Nanobody design against a CBS domain-containing protein

The target is a CBS domain-containing protein from Gammaproteobacteria, possibly one domain of a longer chain.

Target sequence: MSLAEIMSTRVVSVHLDDSIQSLRELFDATGFHHLLVVQNNRVEGIISDRDLLKNISPFVDTISEKQRDRATLDRRAHQIMTREVITLSPQHKIVDAIHLFNNHKISCIPVVNAEKQPVGMVSWRDVMAFMEQRVQAKKA

Starting nanobody: QLQLVESGGGLVQAGGSLRLSCTASGSVNLMGWFRQGPGKEREFVAVIFTRTGRTYYVDSVKGRFTISRDNAKNTLYLQMNSLKSEDTAVYYCAANEYRRGLRTYWGKGTRVTVSS

Folding the sequences together gives this model.
């Protein structure tokens, strides 16, 4: 089973200079849990919704908010992103992804083409959904 | 209440182009397009932030689709080029009034069918 068959093509790429405010609004609007940071059509980093929240003052949008709390929304994608991104190709197998999940502290893997452009993502959720589908098919 | 009216859907051959439009009845913070293919869940396509003009796309449409807005007409556009059969879907216009605790307003949708 190749990654092309199970990967999510619902991937959104953002720019290095996009603000946390824009990224927060994008996460809220799309419901995605990860965004890829791309420059010159190459993956430069990854940002999770959880990582984004850790970089925003807890006082933003509260009655206690001050200007320094609001200023945390002006941070940029490149300042908070995970830079060493492990990737795979669409031709790799599910077992390659499972191996990486087991040997690295990562929860999703961008899938890139030969030009290093993002074409999809695979997560533990994608692997588990595939395994559940196979279990359900055996019980039918 | 905010109203969104889409137009521009239709039947087109693969490799062809369509332009979708959506007119909003009031002020919005962001507008976007979602689509729902046969037997599939509604999925994100593209969004534009009205104040800054920043755009974001799902990667599968980058380079083929362009989202834009005409401020004078309060109208959102989606230019769809190099259409593929996988793009066949009902396309929905969406807009938000609030940043947190979002209330999303949806249009009725416009059907796009791409034939081979």
């Amino acid at each position: 089973m190749s990654l092309a068959e199970i990967m999510s093509t619902r991937v959104v790429s953002v720019h290095l200079d996009d603000s946390i405010q824009s990224l927060r609004e994008l996460f809220d609007a799309t419901g995605f849990h990860h965004l890829l940071v791309v420059q010159n059509n190459r993956v430069e980093g990854i940002i999770s919704d959880r990582d984004l929240l850790k970089n925003i003052s807890p006082f933003v949008d509260t009655i206690s908010e001050k200007q320094r709390d609001r200023a945390t929304l002006d941070r940029r994608a490149h300042q908070i992103m995970t830079r060493e991104v492990i990737t795979l190709s669409p031709q790799h197998k599910i077992v390659d992804a499972i191996h990486l999940f087991n040997n690295h502290k990562i929860s999703c893997i961008p899938v890139v083409n030969a030009e290093k452009q993002p074409v999809g993502m695979v997560s533990w959720r994608d692997v588990m959904a595939f395994m559940e589908q196979r279990v359900q098919a055996k019980k039918a | 209440q905010l109203q969104l009216v889409e137009s521009g859907g239709g039947l087109v051959q693969a490799g062809g182009s369509l332009r979708l439009s959506c007119t909003a009845s009031g002020s919005v913070n962001l507008m976007g397009w979602f689509r729902q293919g046969p037997g599939k869940e509604r999925e994100f396509v593209a969004v534009i932030f009205t104040r800054t003009g920043r755009t974001y796309y799902v990667d599968s449409v980058k380079g083929r689709f362009t989202i834009s807005r005409d401020n004078a007409k309060n109208t959102l556009y989606l230019q769809m080029n190099s259409l593929k059969s996988e793009d066949t879907a009902v396309y929905y216009c969406a807009a938000n009034e609030y940043r947190r605790g979002l209330r999303t307003y949806w249009g009725k949708g416009t059907r796009v069918t791409v034939s081979s």

The site combines a loop stretch, from Arg10 to Asp18, with a neighbouring helix, and mixes acidic side chains with exposed hydrophobic ones. Numbering is sequential along each chain and follows no antibody scheme. All structures and binding outcomes here are computed predictions, not experimental measurements.

At the start, the binder's framework supplies much of the interface. Its Phe44 rests on target Val12, Thr30 and Phe32, its Glu43 and Val58 lie against target Arg10, and its Asp59 hydrogen-bonds to target Ser13 and, backbone to backbone, Val11. Binder Leu30, Phe49, Arg54 and Tyr56 complete the footprint.

1. With R54T/R100Q, predicted affinity decreases relative to the start. Binder Arg54, in CDR2, forms a salt bridge with target Asp18, while Arg100, in CDR3, has no consistent partner. The variant cannot be placed reliably on the target. A short, neutral threonine cannot keep the salt bridge, which is the likelier cause, though neither edit is tested alone.

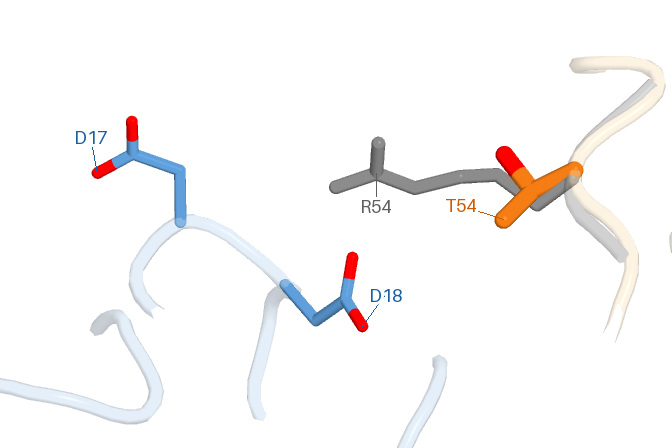
R54T near target Asp17 and Asp18, with the old side chain gray, the new one orange and target residues blue. Only one of the repeated predictions is pictured each time, with dashes for its possible hydrogen bonds; the text follows the consensus of the predictions, so the two can differ.

2. F49K/Y56I is predicted to be deleterious. Binder Phe49, in CDR2, leans on target Glu25, and Tyr56, just past that loop, covers target Val14, Asp18 and Leu26. No dependable binding geometry emerges after the edits. Isoleucine may be too small to replace the tyrosine ring, but this trial cannot separate the two changes.

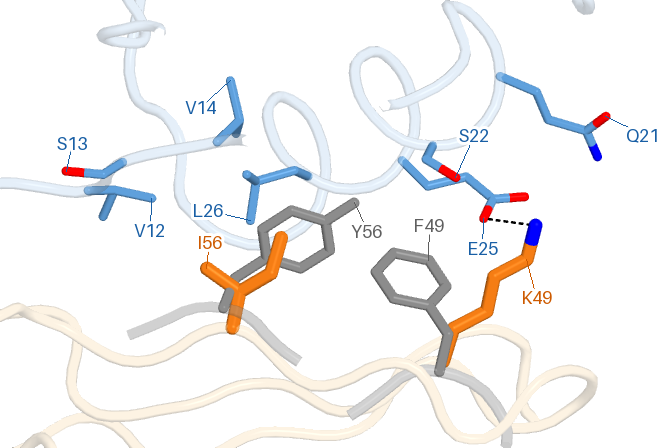
F49K/Y56I with target Val14, Ser22, Glu25, Leu26 and their neighbours.

3. Y56N/R100H makes predicted binding weaker, and the binder's placement becomes uncertain. Since binder Arg100 has no regular contact to lose, suspicion falls on position 56, where a small polar amide would cover target Val14 and Leu26 poorly.

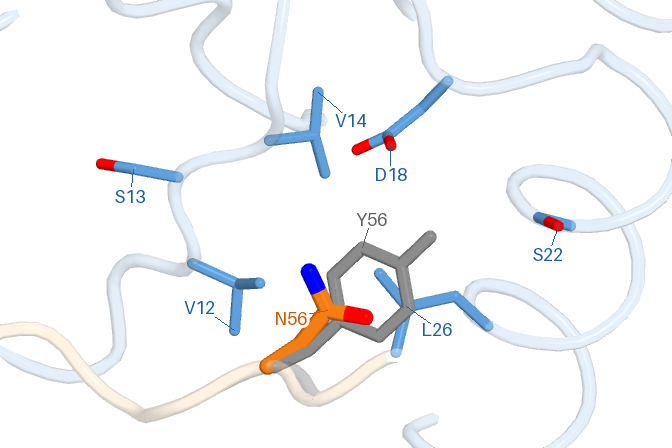
Y56N laid onto the earlier design's pose, near target Val14, Asp18 and Leu26.

4. The Y56F/R100W variant is less likely to bind, by the model. Phenylalanine keeps the ring but drops the hydroxyl, so a polar tip near target Asp18 may matter. The bulky tryptophan in CDR3 could also be responsible, and there is no trustworthy complex to settle it.

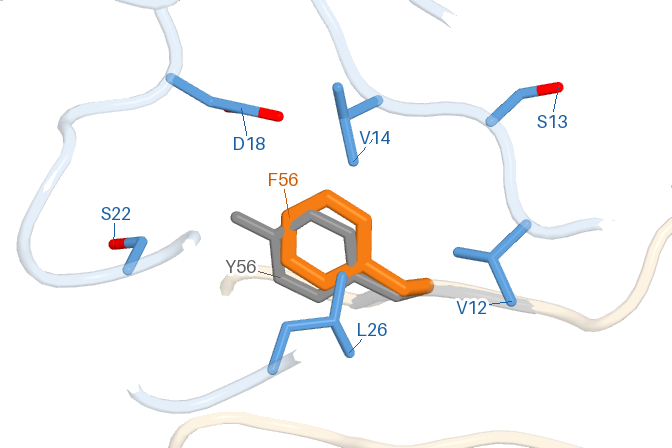
Y56F superposed on the earlier design's pose, beside target Val14, Asp18, Ser22 and Leu26.

5. Computed binding goes down with Y56K/R100E. Lysine could in principle pair with target Asp18, but it lacks tyrosine's flat face, and the glutamate adds negative charge to a binder facing an acidic site. Both explanations are inferences, as the variant finds no convincing position.

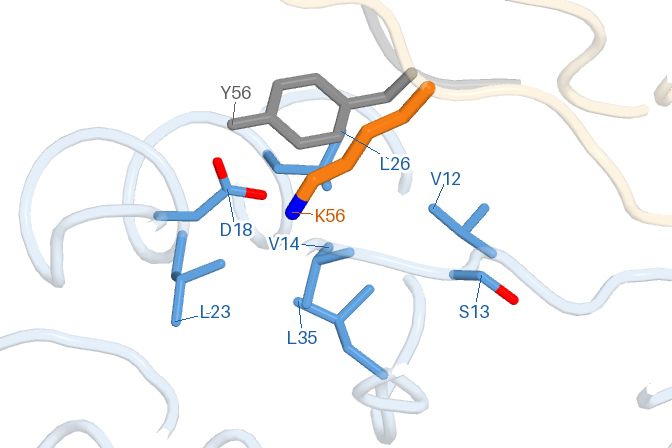
Y56K laid onto the earlier design's pose, among target Val14, Asp18, Leu23, Leu26 and Leu35.

6. For L30W/Y56M, predicted affinity decreases, so the starting design remains the best design so far. Binder Leu30, in CDR1, sits against target Ala29, where tryptophan may be too large, and flexible methionine may substitute poorly for the Tyr56 ring. The modelled complex is too uncertain to show either effect.

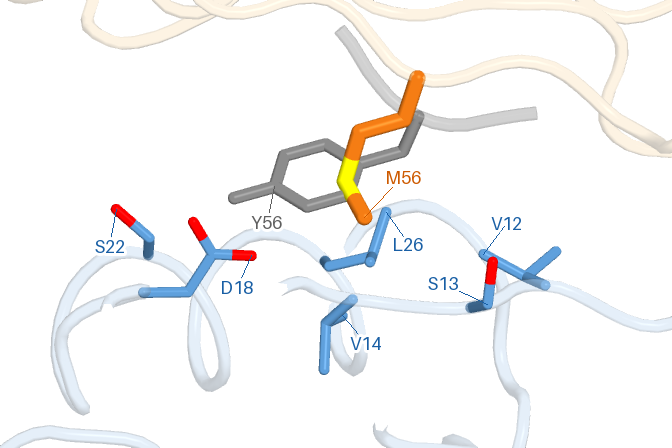
Y56M with target Val14, Asp18, Leu26 and nearby residues.

7. With F49V/N96F, predicted binding is far stronger, and both edits are carried forward. In CDR3, Asn96 has no lasting contact, whereas Phe96 lies on target Ala29, whose small side chain leaves room for a ring. Binder Val49 only grazes target Ser22 and Glu25. Meanwhile binder Leu30 and Tyr98 come to rest on Glu25, and Tyr98 hydrogen-bonds to target Asp28. Less bulk in CDR2 and more in CDR3 apparently seat the binder better on the helix, though the credit belongs to the pair.

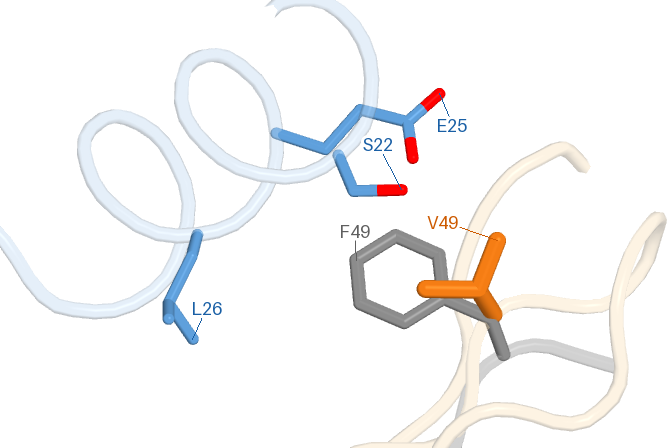
F49V facing target Ser22, Glu25 and Leu26.

8. N29K/Y98F is predicted to be beneficial and joins the best design so far. In CDR1, Asn29 merely brushes target Glu25, while the longer, positive Lys29 lies along it and forms a salt bridge. Binder Phe98 stays against target Glu25 and Asp28 but gives up the hydrogen bond, and Leu30 leaves Glu25. The new charge pair plausibly outweighs these losses.

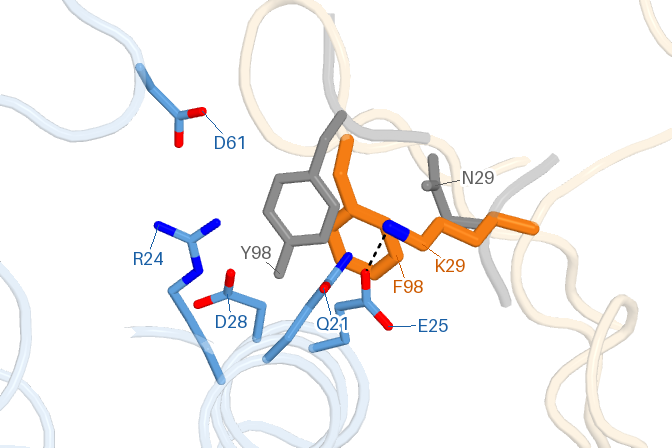
N29K/Y98F with target Gln21, Arg24, Glu25, Asp28 and Asp61.

9. K29N/F98N sends computed binding sharply down. Neither asparagine holds on to the target, so the salt bridge to Glu25 and the ring's packing against Glu25 and Asp28 both disappear. Short, neutral amides seem unable to reach the helix usefully from these positions.

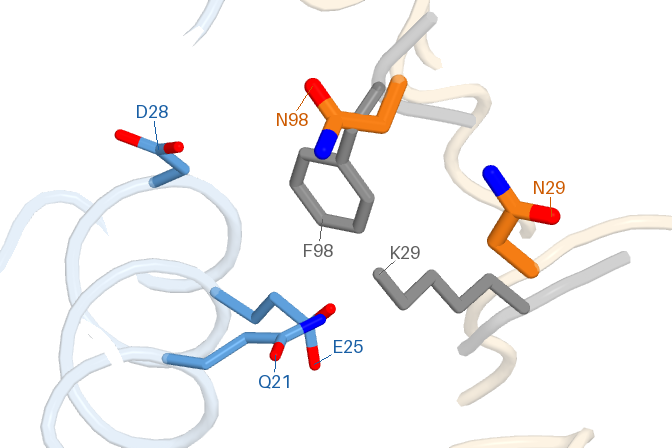
K29N/F98N near target Gln21, Glu25 and Asp28.

10. After R54K/L102H, predicted affinity decreases greatly. Binder Lys54 preserves the salt bridge with target Asp18, but His102, in CDR3, loses the contact that Leu102 makes with target Asp28. That loss is the visible difference, although lysine may also be a poorer partner for aspartate than arginine, with its broad guanidinium group.

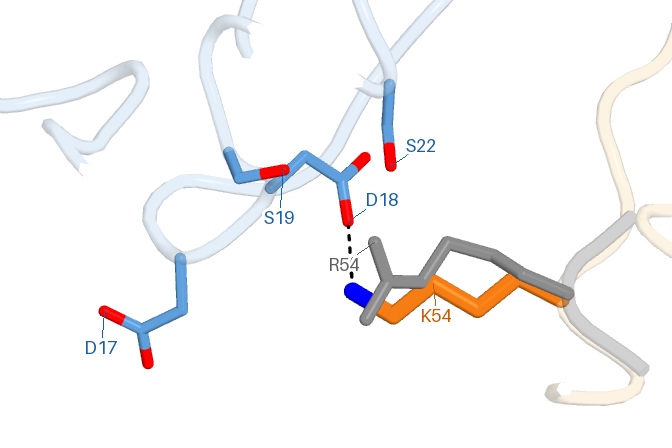
R54K beside target Asp17, Asp18, Ser19 and Ser22.

11. The R54K/Y56N variant is much less likely to bind, by the model. In the best design so far, binder Arg54 and Tyr56 converge on target Asp18, by a salt bridge and a hydrogen bond respectively, while the ring covers Val14 and Leu26. Changing both probably undoes this arrangement, and no reliable complex is obtained.

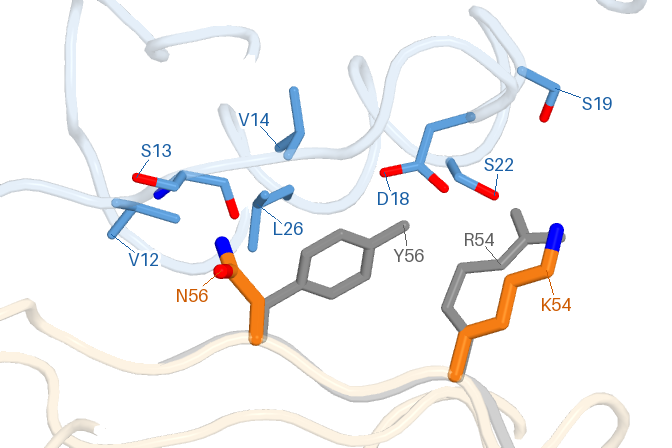
R54K/Y56N laid onto the earlier design's pose, near target Val14, Asp18, Ser22 and Leu26.

12. Predicted binding is far weaker with K29W/R54K. The edits replace the binder residues that form salt bridges with target Glu25 and Asp18, and the binding mode is left unresolved. Tryptophan cannot supply the charge at position 29. R54K is also common to this trial and the previous two, so it may share the blame.

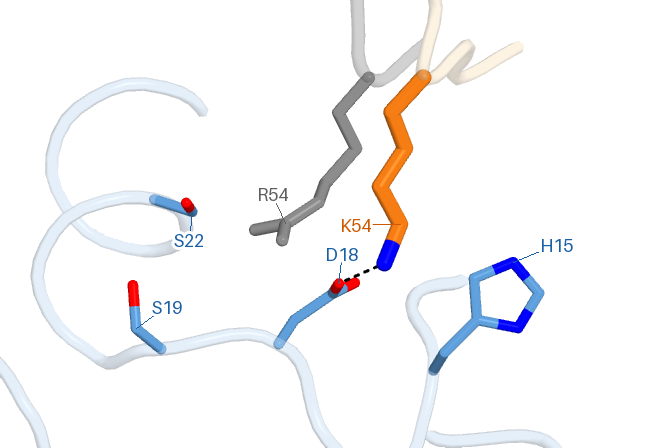
R54K with target His15, Asp18, Ser19 and Ser22.

13. F96V/F98L is predicted to be strongly deleterious. The binder's rings lie over target Ala29, Glu25 and Asp28, and with smaller aliphatic side chains it has no well-defined placement. Hydrophobicity alone seems insufficient, and at least one position probably needs a ring's reach or flat surface.

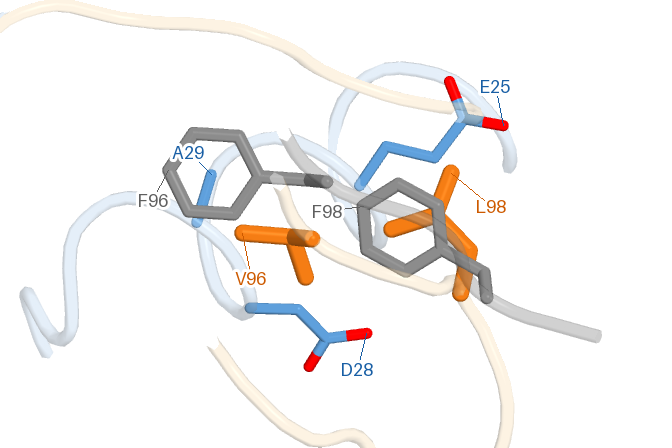
F96V/F98L opposite target Glu25, Asp28 and Ala29.

14. With V49K/T104S, computed binding goes up, and both edits are kept. Binder Val49 by now has no persistent contact, whereas Lys49 hydrogen-bonds to target Ser22 and forms a salt bridge with Glu25. Position 104, late in CDR3, engages the target with neither side chain, so lysine is the likely contributor. Lys49 also appears in trial 2, suggesting that the decrease there comes from Y56I or the different background.

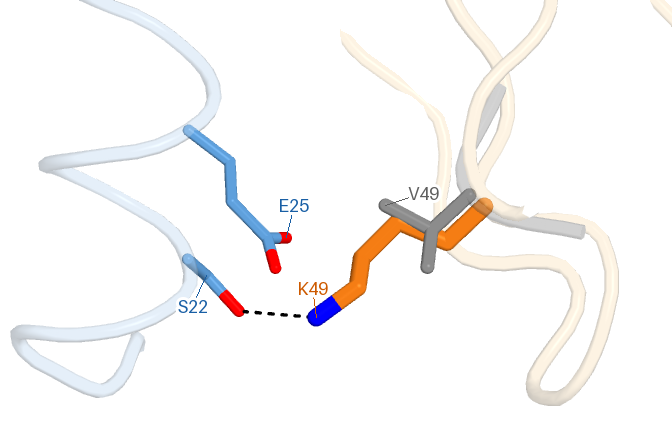
V49K next to target Ser22 and Glu25.

15. T50L/G101P is predicted to be neutral and is not adopted. Neither position 50 in CDR2 nor 101 in CDR3 makes a sustained contact before or after. Binder Arg100 newly touches target Asp61, without evident benefit.

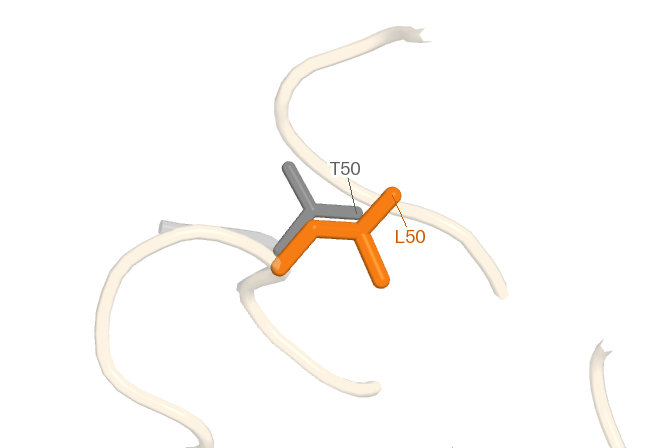
T50L, with no target residue close enough to be drawn.

The best design overall comes from trial 14 and carries N29K/F49K/N96F/Y98F/T104S. Its predicted binding is far stronger than the start's, and its interface is modelled with moderate confidence.

Final nanobody: QLQLVESGGGLVQAGGSLRLSCTASGSVKLMGWFRQGPGKEREFVAVIKTRTGRTYYVDSVKGRFTISRDNAKNTLYLQMNSLKSEDTAVYYCAAFEFRRGLRSYWGKGTRVTVSS

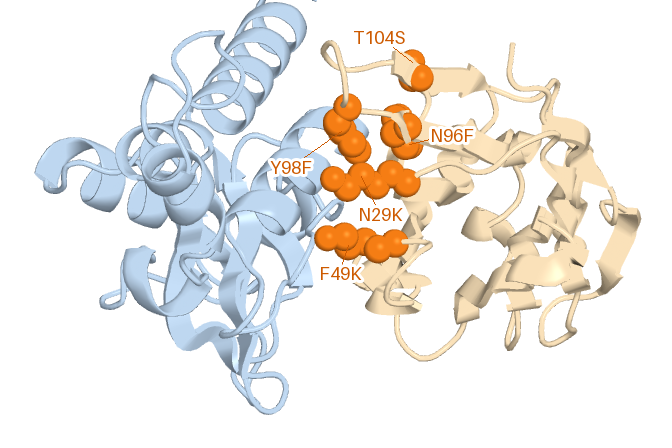
The final complex, with the target pale blue, the binder pale orange and side chains that differ from the start as orange spheres.

The predictions favor a binder that meets this target's acidic residues with positive charge and covers its helix with aromatic rings. That means binder Lys29 and Lys49 at target Glu25, Arg54 at Asp18, and Tyr56 spanning Val14, Asp18 and Leu26. In CDR3, it means Phe96 on target Ala29, Phe98 on Glu25 and Leu102 on Asp28. Binder Glu43, Phe44, Val58 and Asp59 provide the framework contacts and are never varied. Because all edits come in pairs, each single-position preference is an inference. With that limit, the predictions argue against replacing Tyr56 or Arg54, even conservatively, removing the charge at 29, shrinking the rings at 96 and 98, or putting histidine at 102.